An arginine on a target helix, held by a binder aspartate and flanked by hydrophobic side chains, marked the modelled site on this helix-turn-helix domain-containing protein from Clavibacter. All the structures and binding outcomes here were computed, and none was measured.

The target sequence: MEKSELLSMKKAAQRLHRTERTIQRWINEDGMRFIWKGGRKMIRLDDLLLHYRRNLLANPSRGRAPSATR

The starting antibody Fv: VH: EVQLVESGPGLVKPSETLSLTCTVSRFSSRYVSWTWIRQPPGKGLEWIGGIDFFGFTEYSSWAKSRVTISVDTSKNQFSLKLSSVTAADTAVYYCARGILNTETLSIRIDLWGQGTLVTVSS VL: DIQMTQSPSSLSASVGDRVTITCQSIKSSPDFTAGWYQQKPGKAPKLLIYEASTLYSGVPSRFSGSGSGTDFTLTISSLQPEDFATYYCAGGYLPLTTRTFGQGTKVEIK

Folding the sequences together gives this model.
């Protein structure tokens, strides 16, 4: 299986209509996987979407915000 | 080109388990979901449940207590078991493929099986 | 589960008419999006429009979609004989897998 798209923290935040602070929290506090590339934290799309799924299941009201369904 | 075909008994007795299999010509690529949808005669489409892009099962609220959906990737199949059937479960059952647009995160159902009628009758 | 309500439940129209079908969800989101499916008797549904307004490959340009948030519209600009069918909207609540169909709109010949 080929590896999924690799996203910067900014692109990951944009993809989910979240802030970079939220992405940082997911990495630092919730254990979302990331890799170092070119001195930057990068996140595989699969890991991002899996964590997003887990986050919504833990608190379904978060998915109802205007930007959460993307 | 991917094709989906439903198979299983067309007649099921009340209180028994309805069991269907969807054979997919090729289980391909990530960001695909596999789902079951039914349509009672003369009525609308009703989503039953499916297997999401991560391999987790999800069910509609009415289905949670009676439905089991599973996958066998070695056989290119996913299946539906619906327990304790009544006449209300008589319907055409479709299996279908959902495609995730990874840019917008929207899902579309782009491929449907031809459907199989299951009648619940004594 | 998200509920989708279609209007009207049925309509009668003539070839050449402009037909408009609406679909409304009970939840509001600027990023929520719906698709439209066509079903003829005895056949599986076919995808017409996804992401509110994107025409699926091979679908005639007389079909168009619009909307955002809770309100979505399917328009057939000039109804053709092959367009007499039942139309369903479908949307879902993330994450990604749940699909809820509207109750359908039957388009019949006048």
């Amino acid at each position: 299986m080929e590896k999924s798209e690799l996203l910067s923290m900014k692109k990951a935040a944009q993809r989910l209509h979240r802030t970079e602070r939220t992405i940082q929290r997911w990495i630092n506090e919730d254990g979302m996987r990331f890799i170092w590339k070119g001195g930057r934290k990068m996140i595989r799309l699969d890991d991002l979407l899996l964590h997003y799924r887990r986050n919504l299941l833990a608190n379904p009201s978060r998915g109802r915000a205007p930007s959460a369904t993307r | 080109e991917v094709q989906l075909v439903e198979s299983g008994p067309g007649l099921v007795k009340p209180s028994e388990t309805l069991s269907l299999t969807c054979t997919v010509s090729r289980f391909s690529s990530r960001y695909v979901s596999w789902t079951w949808i039914r349509q009672p005669p003369g009525k609308g489409l009703e989503w039953i449940g499916g297997i999401d892009f991560f391999g987790f099962t999800e069910y509609s609220s009415w289905a949670k207590s009676r439905v089991t959906i599973s996958v066998d990737t070695s056989k290119n199949q996913f299946s539906l078991k619906l327990s304790s059937v009544t006449a209300a479960d008589t319907a055409v059952y479709y299996c279908a493929r959902g495609i995730l647009n990874t840019e917008t995160l929207s899902i579309r159902i782009d491929l449907w099986g031809q459907g199989t009628l299951v009648t619940v009758s004594s | 589960d998200i509920q989708m309500t279609q209007s009207p439940s049925s309509l009668s129209a003539s070839v050449g008419d402009r037909v408009t079908i609406t679909c409304q969800s009970i939840k509001s989101s600027p990023d929520f999006t719906a698709g439209w499916y066509q079903q003829k008797p005895g056949k599986a549904p076919k995808l017409l429009i996804y992401e509110a307004s994107t025409l699926y490959s091979g679908v005639p340009s007389r079909f168009s979609g619009s909307g955002s948030g809770t309100d979505f519209t399917l328009t057939i600009s000039s109804l053709q004989p092959e367009d007499f069918a039942t139309y369903y909207c479908a949307g879902g609540y993330l994450p990604l897998t749940t699909r809820t169909f509207g109750q359908g709109t039957k388009v019949e010949i006048k």

Numbering runs sequentially along each chain. Binder residues are marked HC (heavy chain) or LC (light chain), and unmarked ones are the target's. At the start, HC D52 paired with that arginine, R53, while HC R30 and Y31 held D46, HC F54 and F56 covered L50, and HC E103 paired with R15.

The first step was LC S29V+D31E, and what happened to predicted binding was that it stayed put. The longer LC E31 formed a salt bridge with R18 and a hydrogen bond to Y52, while LC V29 made no lasting contact. The pose shifted, the new bonds brought no net benefit, and the starting sequence remained the working design.

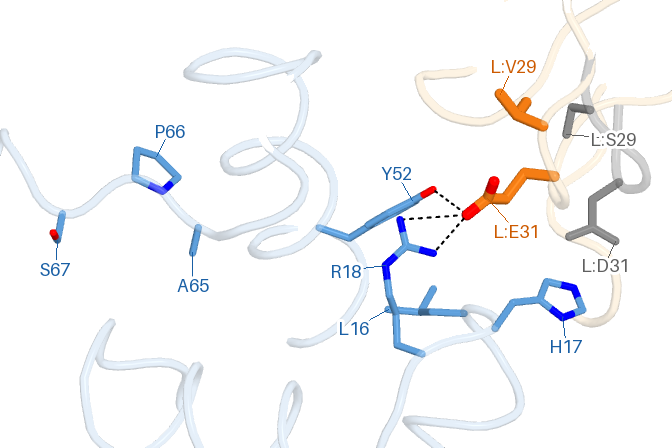
LC S29V+D31E near target R18, Y52 and P66, with old side chains gray, new ones orange and target residues blue. Here and below, any dashes link polar atoms that lie close in one sampled model; the discussion ignores those that don't recur across predictions.

The effect of HC F54Y+LC F32I on predicted binding was negative. HC Y54 kept the phenylalanine's packing on L49 and L50 and added hydrogen bonds to the backbone of D46 and L50. LC position 32 stayed off the target, and the pose moved. Burying a hydroxyl may have cost more than it returned, but neither replacement was tested alone.

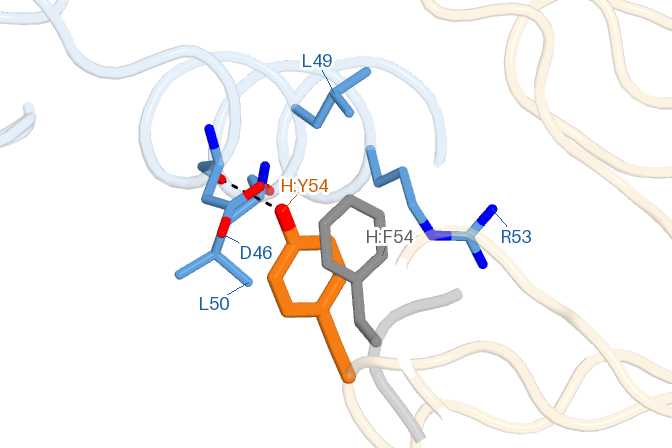
HC F54Y beside target D46, L49, L50 and R53.

There was reason to expect that LC P30H+Y93F made binding stronger. Neither original residue had a steady contact. In a shifted pose, LC H30 lay against H17 and hydrogen-bonded to R18, LC F93 rested on G63, and LC D31 paired with R18. The light chain's wider footprint probably helped, and both replacements entered the working design.

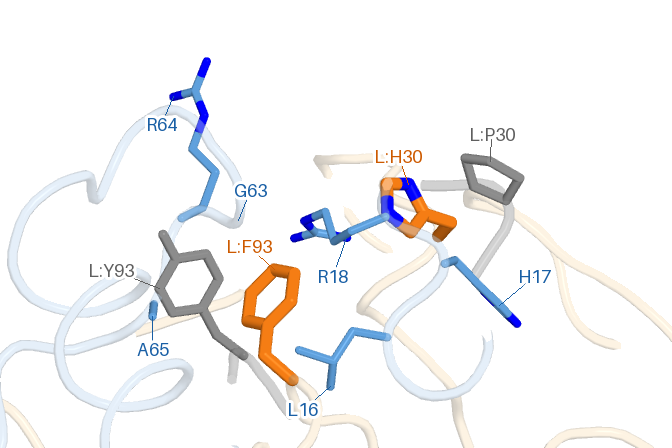
LC P30H+Y93F near target H17, R18 and G63, with the old binder overlaid on the new pose.

With HC F56W+LC D31Y, modelled engagement of the target waned. HC W56 covered L50 and R53 as the phenylalanine had, but LC Y31 gave up the salt bridge to R18 and a hydrogen bond to Y52, only grazing G63 as the pose moved. Losing the carboxylate was a plausible cause, though the tryptophan may have contributed.

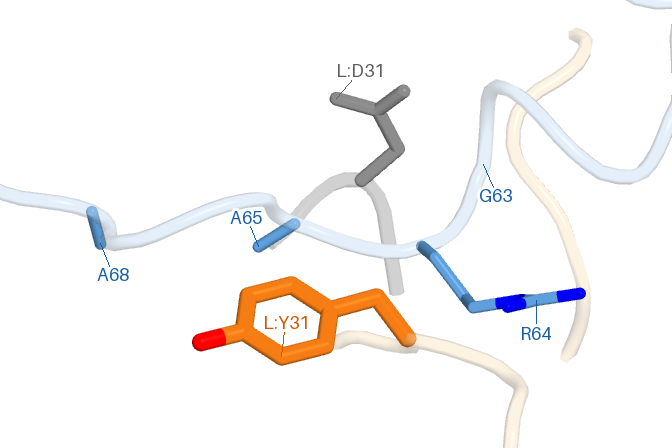
LC D31Y near target G63 and R64, with the old binder overlaid on the new pose.

I'd call HC E58F a predicted loser for binding. The glutamate had formed a salt bridge with R53, whereas the phenylalanine merely leaned on it. A ring can stack on arginine but cannot balance its charge, which probably mattered here.

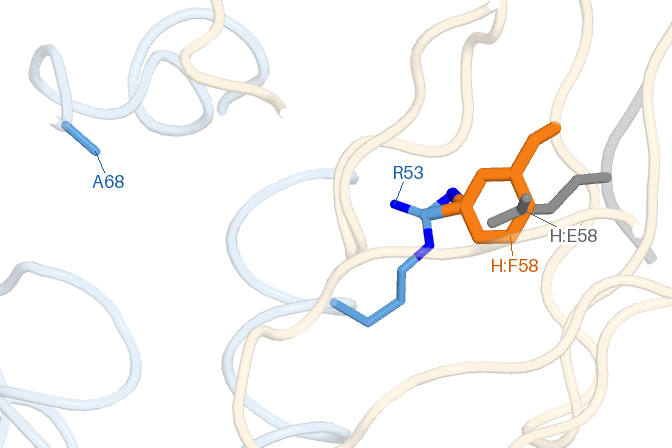
HC E58F beside target R53 and A68.

The HC Y31S variant's affinity was estimated to be far below that of the working design. The tyrosine had both hydrogen-bonded to D46 and packed against it. With serine, no reliable pose emerged, suggesting that a hydroxyl on so short a side chain was no substitute.

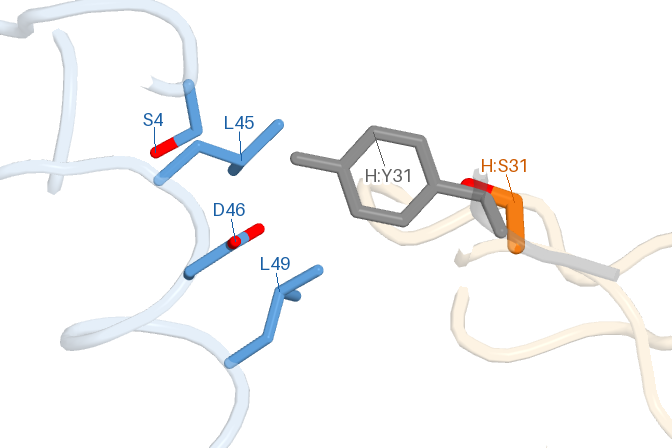
HC Y31S near target D46 and L49, overlaid on the earlier pose.

With LC L96V, predicted binding went down. Leucine had rested against R53, and valine, one carbon shorter, scarcely reached it. The contacts of HC F54 with R53 and HC L105 with Y52 also disappeared, so the shortening may have loosened nearby packing.

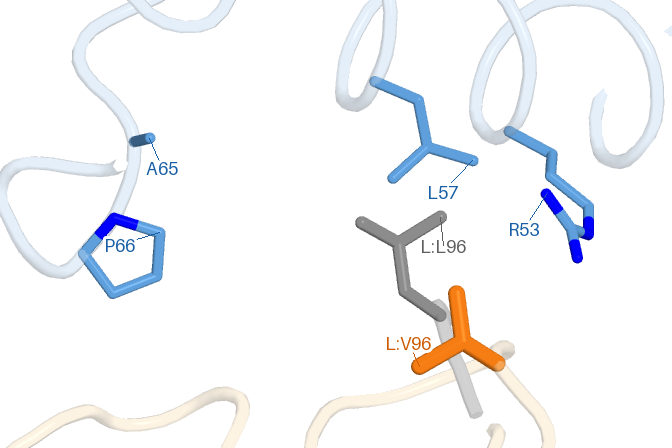
LC L96V near target R53 and L57.

The computed effect of HC Y31W+LC K27Y was strongly negative. HC W31 packed on D46 and L49 but lost the hydrogen bond to D46. LC Y27 removed a positive charge near R64 and bonded to its backbone, which looked favorable. Together with the serine result, this suggested that HC position 31 needed tyrosine's ring and hydroxyl together, although the tryptophan was not isolated.

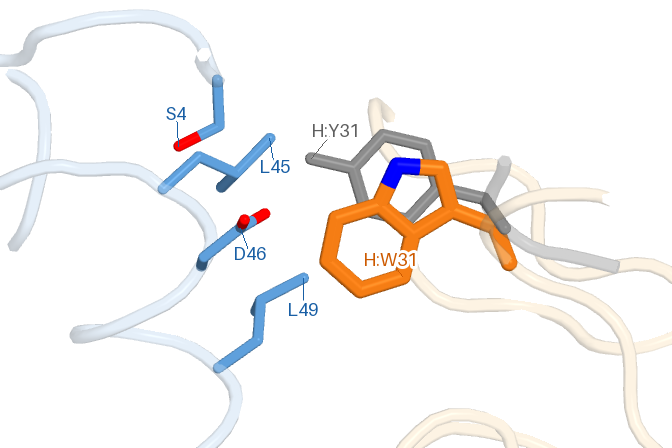
HC Y31W near target D46 and L49.

HC D52R was expected to make binding much weaker. It put a long, positive side chain where aspartate had paired with R53, and the complex could no longer be placed with confidence. Charge repulsion and crowding were the likely reasons.

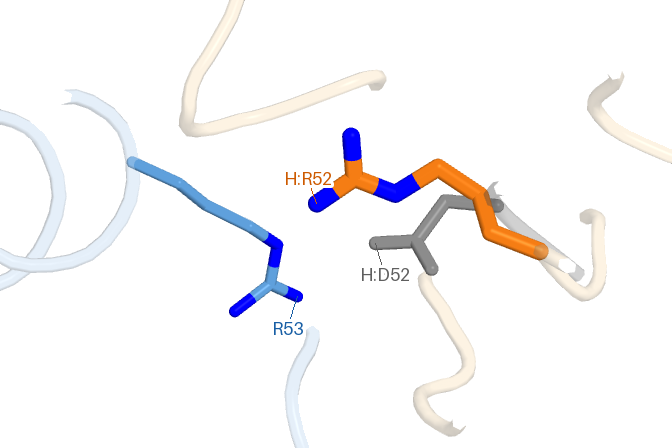
HC D52R beside target R53, overlaid on the earlier pose.

For LC K27Q+P95F, modelled engagement persisted essentially unchanged. LC Q27 no longer met R64, shedding both a like-charge clash and some packing. LC F95 spread from the proline's contact with Y52 onto L49 and R53, while HC F54 lost R53 and HC L105 lost Y52. Gains and losses may have cancelled, and the pair was not kept.

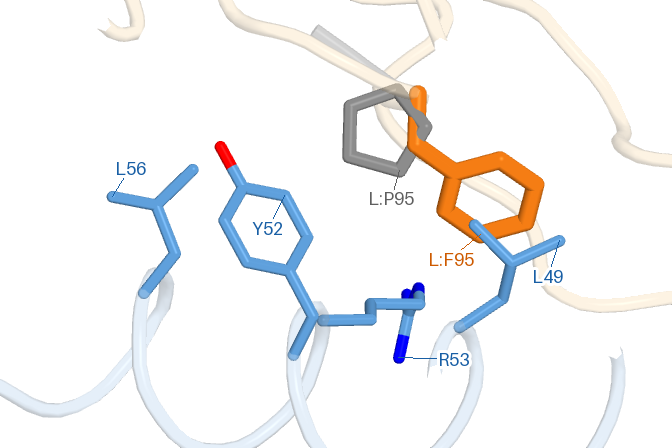
LC P95F among target L49, Y52, R53 and L56.

I'd call HC T102I+LC F93S a heavy loser in predicted binding. HC T102 had touched L45 and bonded through its backbone to R15, and LC F93 had covered G63. The variant had no dependable pose, so the harm could have come from the bulkier isoleucine, the missing ring or both.

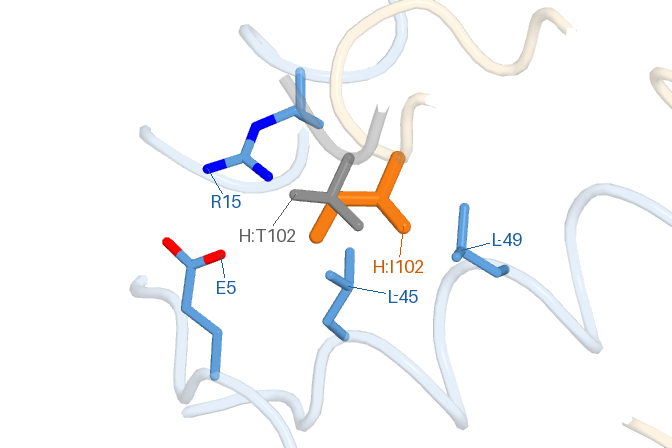
HC T102I near target R15 and L45, overlaid on the earlier pose.

The affinity of the LC P95L variant was estimated to be higher than that of the working design, and it was carried forward. Leucine extended the proline's contact with Y52 to L49 and R53, apparently filling a hydrophobic space along the helix. Phenylalanine had reached the same residues without a gain, so leucine's smaller, flexible side chain may have fitted better, though that earlier step had also changed LC K27.

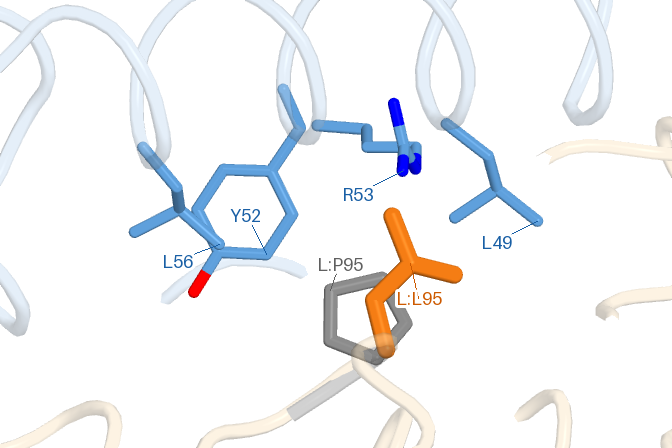
LC P95L among target L49, Y52, R53 and L56.

Under HC F53Q+F56Y, predicted binding fell sharply. HC Q53 lost the phenylalanine's contact with D46 and only brushed L49, and HC Y31 also stopped packing on D46. HC Y56 still covered L50 and R53. This pointed toward a supporting role for the HC F53 ring without clearing the added hydroxyl.

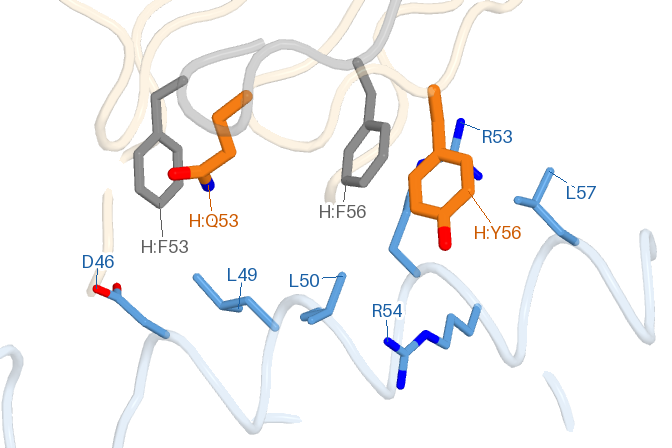
HC F53Q+F56Y near target D46, L49, L50 and R53.

The modelled effect of HC F53G+L105Y was severely negative, and no trustworthy pose was found. Glycine removed the ring beside D46, while tyrosine added bulk where leucine had nestled among R15, L49 and Y52. Either could have disrupted the fit.

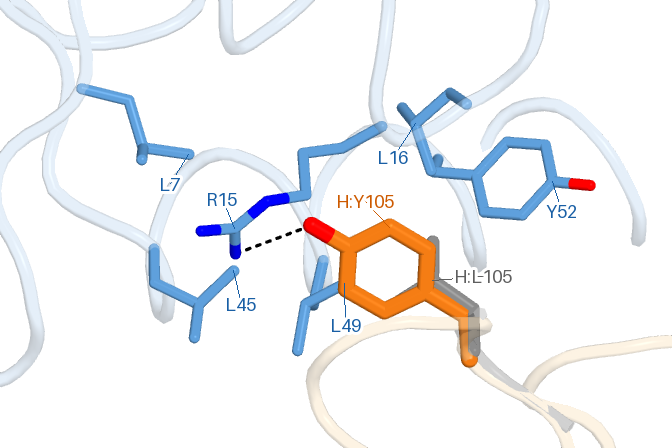
HC L105Y among target R15, L49 and Y52.

There was reason to expect that HC I99V left binding neither stronger nor weaker. Neither side chain made a steady target contact, which probably explained why trimming a carbon mattered little. The isoleucine stayed.

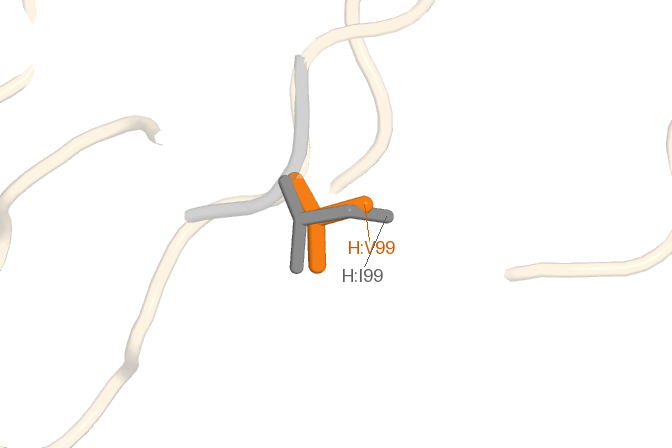
HC I99V, with no target residue close enough to be drawn.

With LC F93W, predicted engagement intensified, and tryptophan joined the working design. Both rings lay on R62 and G63, and LC H30 regained its contact with H17. The contacts said little more, but the broader indole may have covered the arginine and the exposed glycine backbone more fully.

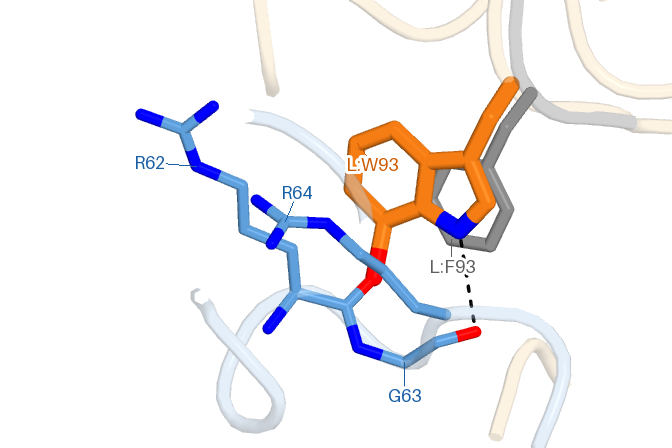
LC F93W against target R62, G63 and R64.

I'd call HC R30Y+LC K27T neutral for predicted binding, and it was not adopted. HC Y30 exchanged a salt bridge with D46 and a hydrogen bond to the E2 backbone for packing on E2. LC position 27 only skimmed the target before and after. The arginine's bonds thus seemed dispensable, at least in this pairing.

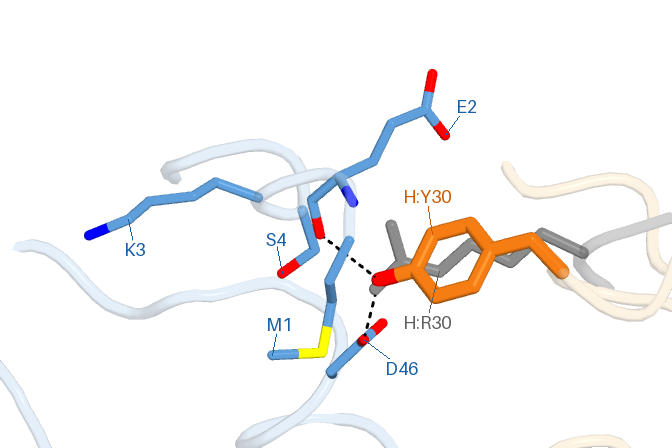
HC R30Y near target E2 and D46.

The best design carried LC P30H+Y93W+P95L with an unchanged heavy chain. It had a confidently modelled interface and was predicted to bind far better than the start.

Its sequence: VH: EVQLVESGPGLVKPSETLSLTCTVSRFSSRYVSWTWIRQPPGKGLEWIGGIDFFGFTEYSSWAKSRVTISVDTSKNQFSLKLSSVTAADTAVYYCARGILNTETLSIRIDLWGQGTLVTVSS VL: DIQMTQSPSSLSASVGDRVTITCQSIKSSHDFTAGWYQQKPGKAPKLLIYEASTLYSGVPSRFSGSGSGTDFTLTISSLQPEDFATYYCAGGWLLLTTRTFGQGTKVEIK

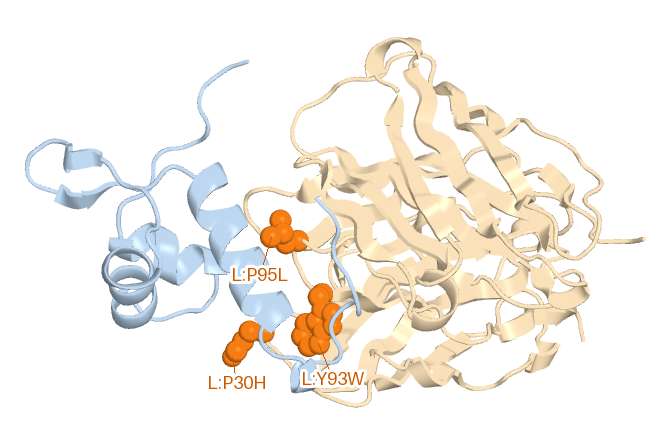
The final complex, with the target pale blue, the binder pale orange and side chains that differ from the start as orange spheres.

Overall, the predictions favored a binder that met the target's helix from D46 to L56 with matched charge and close packing. R53 called for acidic partners at HC D52 and E58, and D46 for the tyrosine at HC 31, probably supported by HC F53. The patch around L49, L50 and Y52 suited HC F54, F56 and L105, along with leucines at LC 95 and 96. Toward the edges, the favored design set a large aromatic at LC 93 against R62 and G63, histidine at LC 30 against H17, and a carboxylate at LC 31 against R18, while HC T102 and E103 held R15.

The predictions argued against removing or reversing the negative charge facing R53, giving up HC Y31 and shortening LC L96. More tentatively, since the evidence came from paired replacements, they discouraged losing the rings at HC 53 and LC 93, or enlarging the heavy-chain residues already packed on the helix.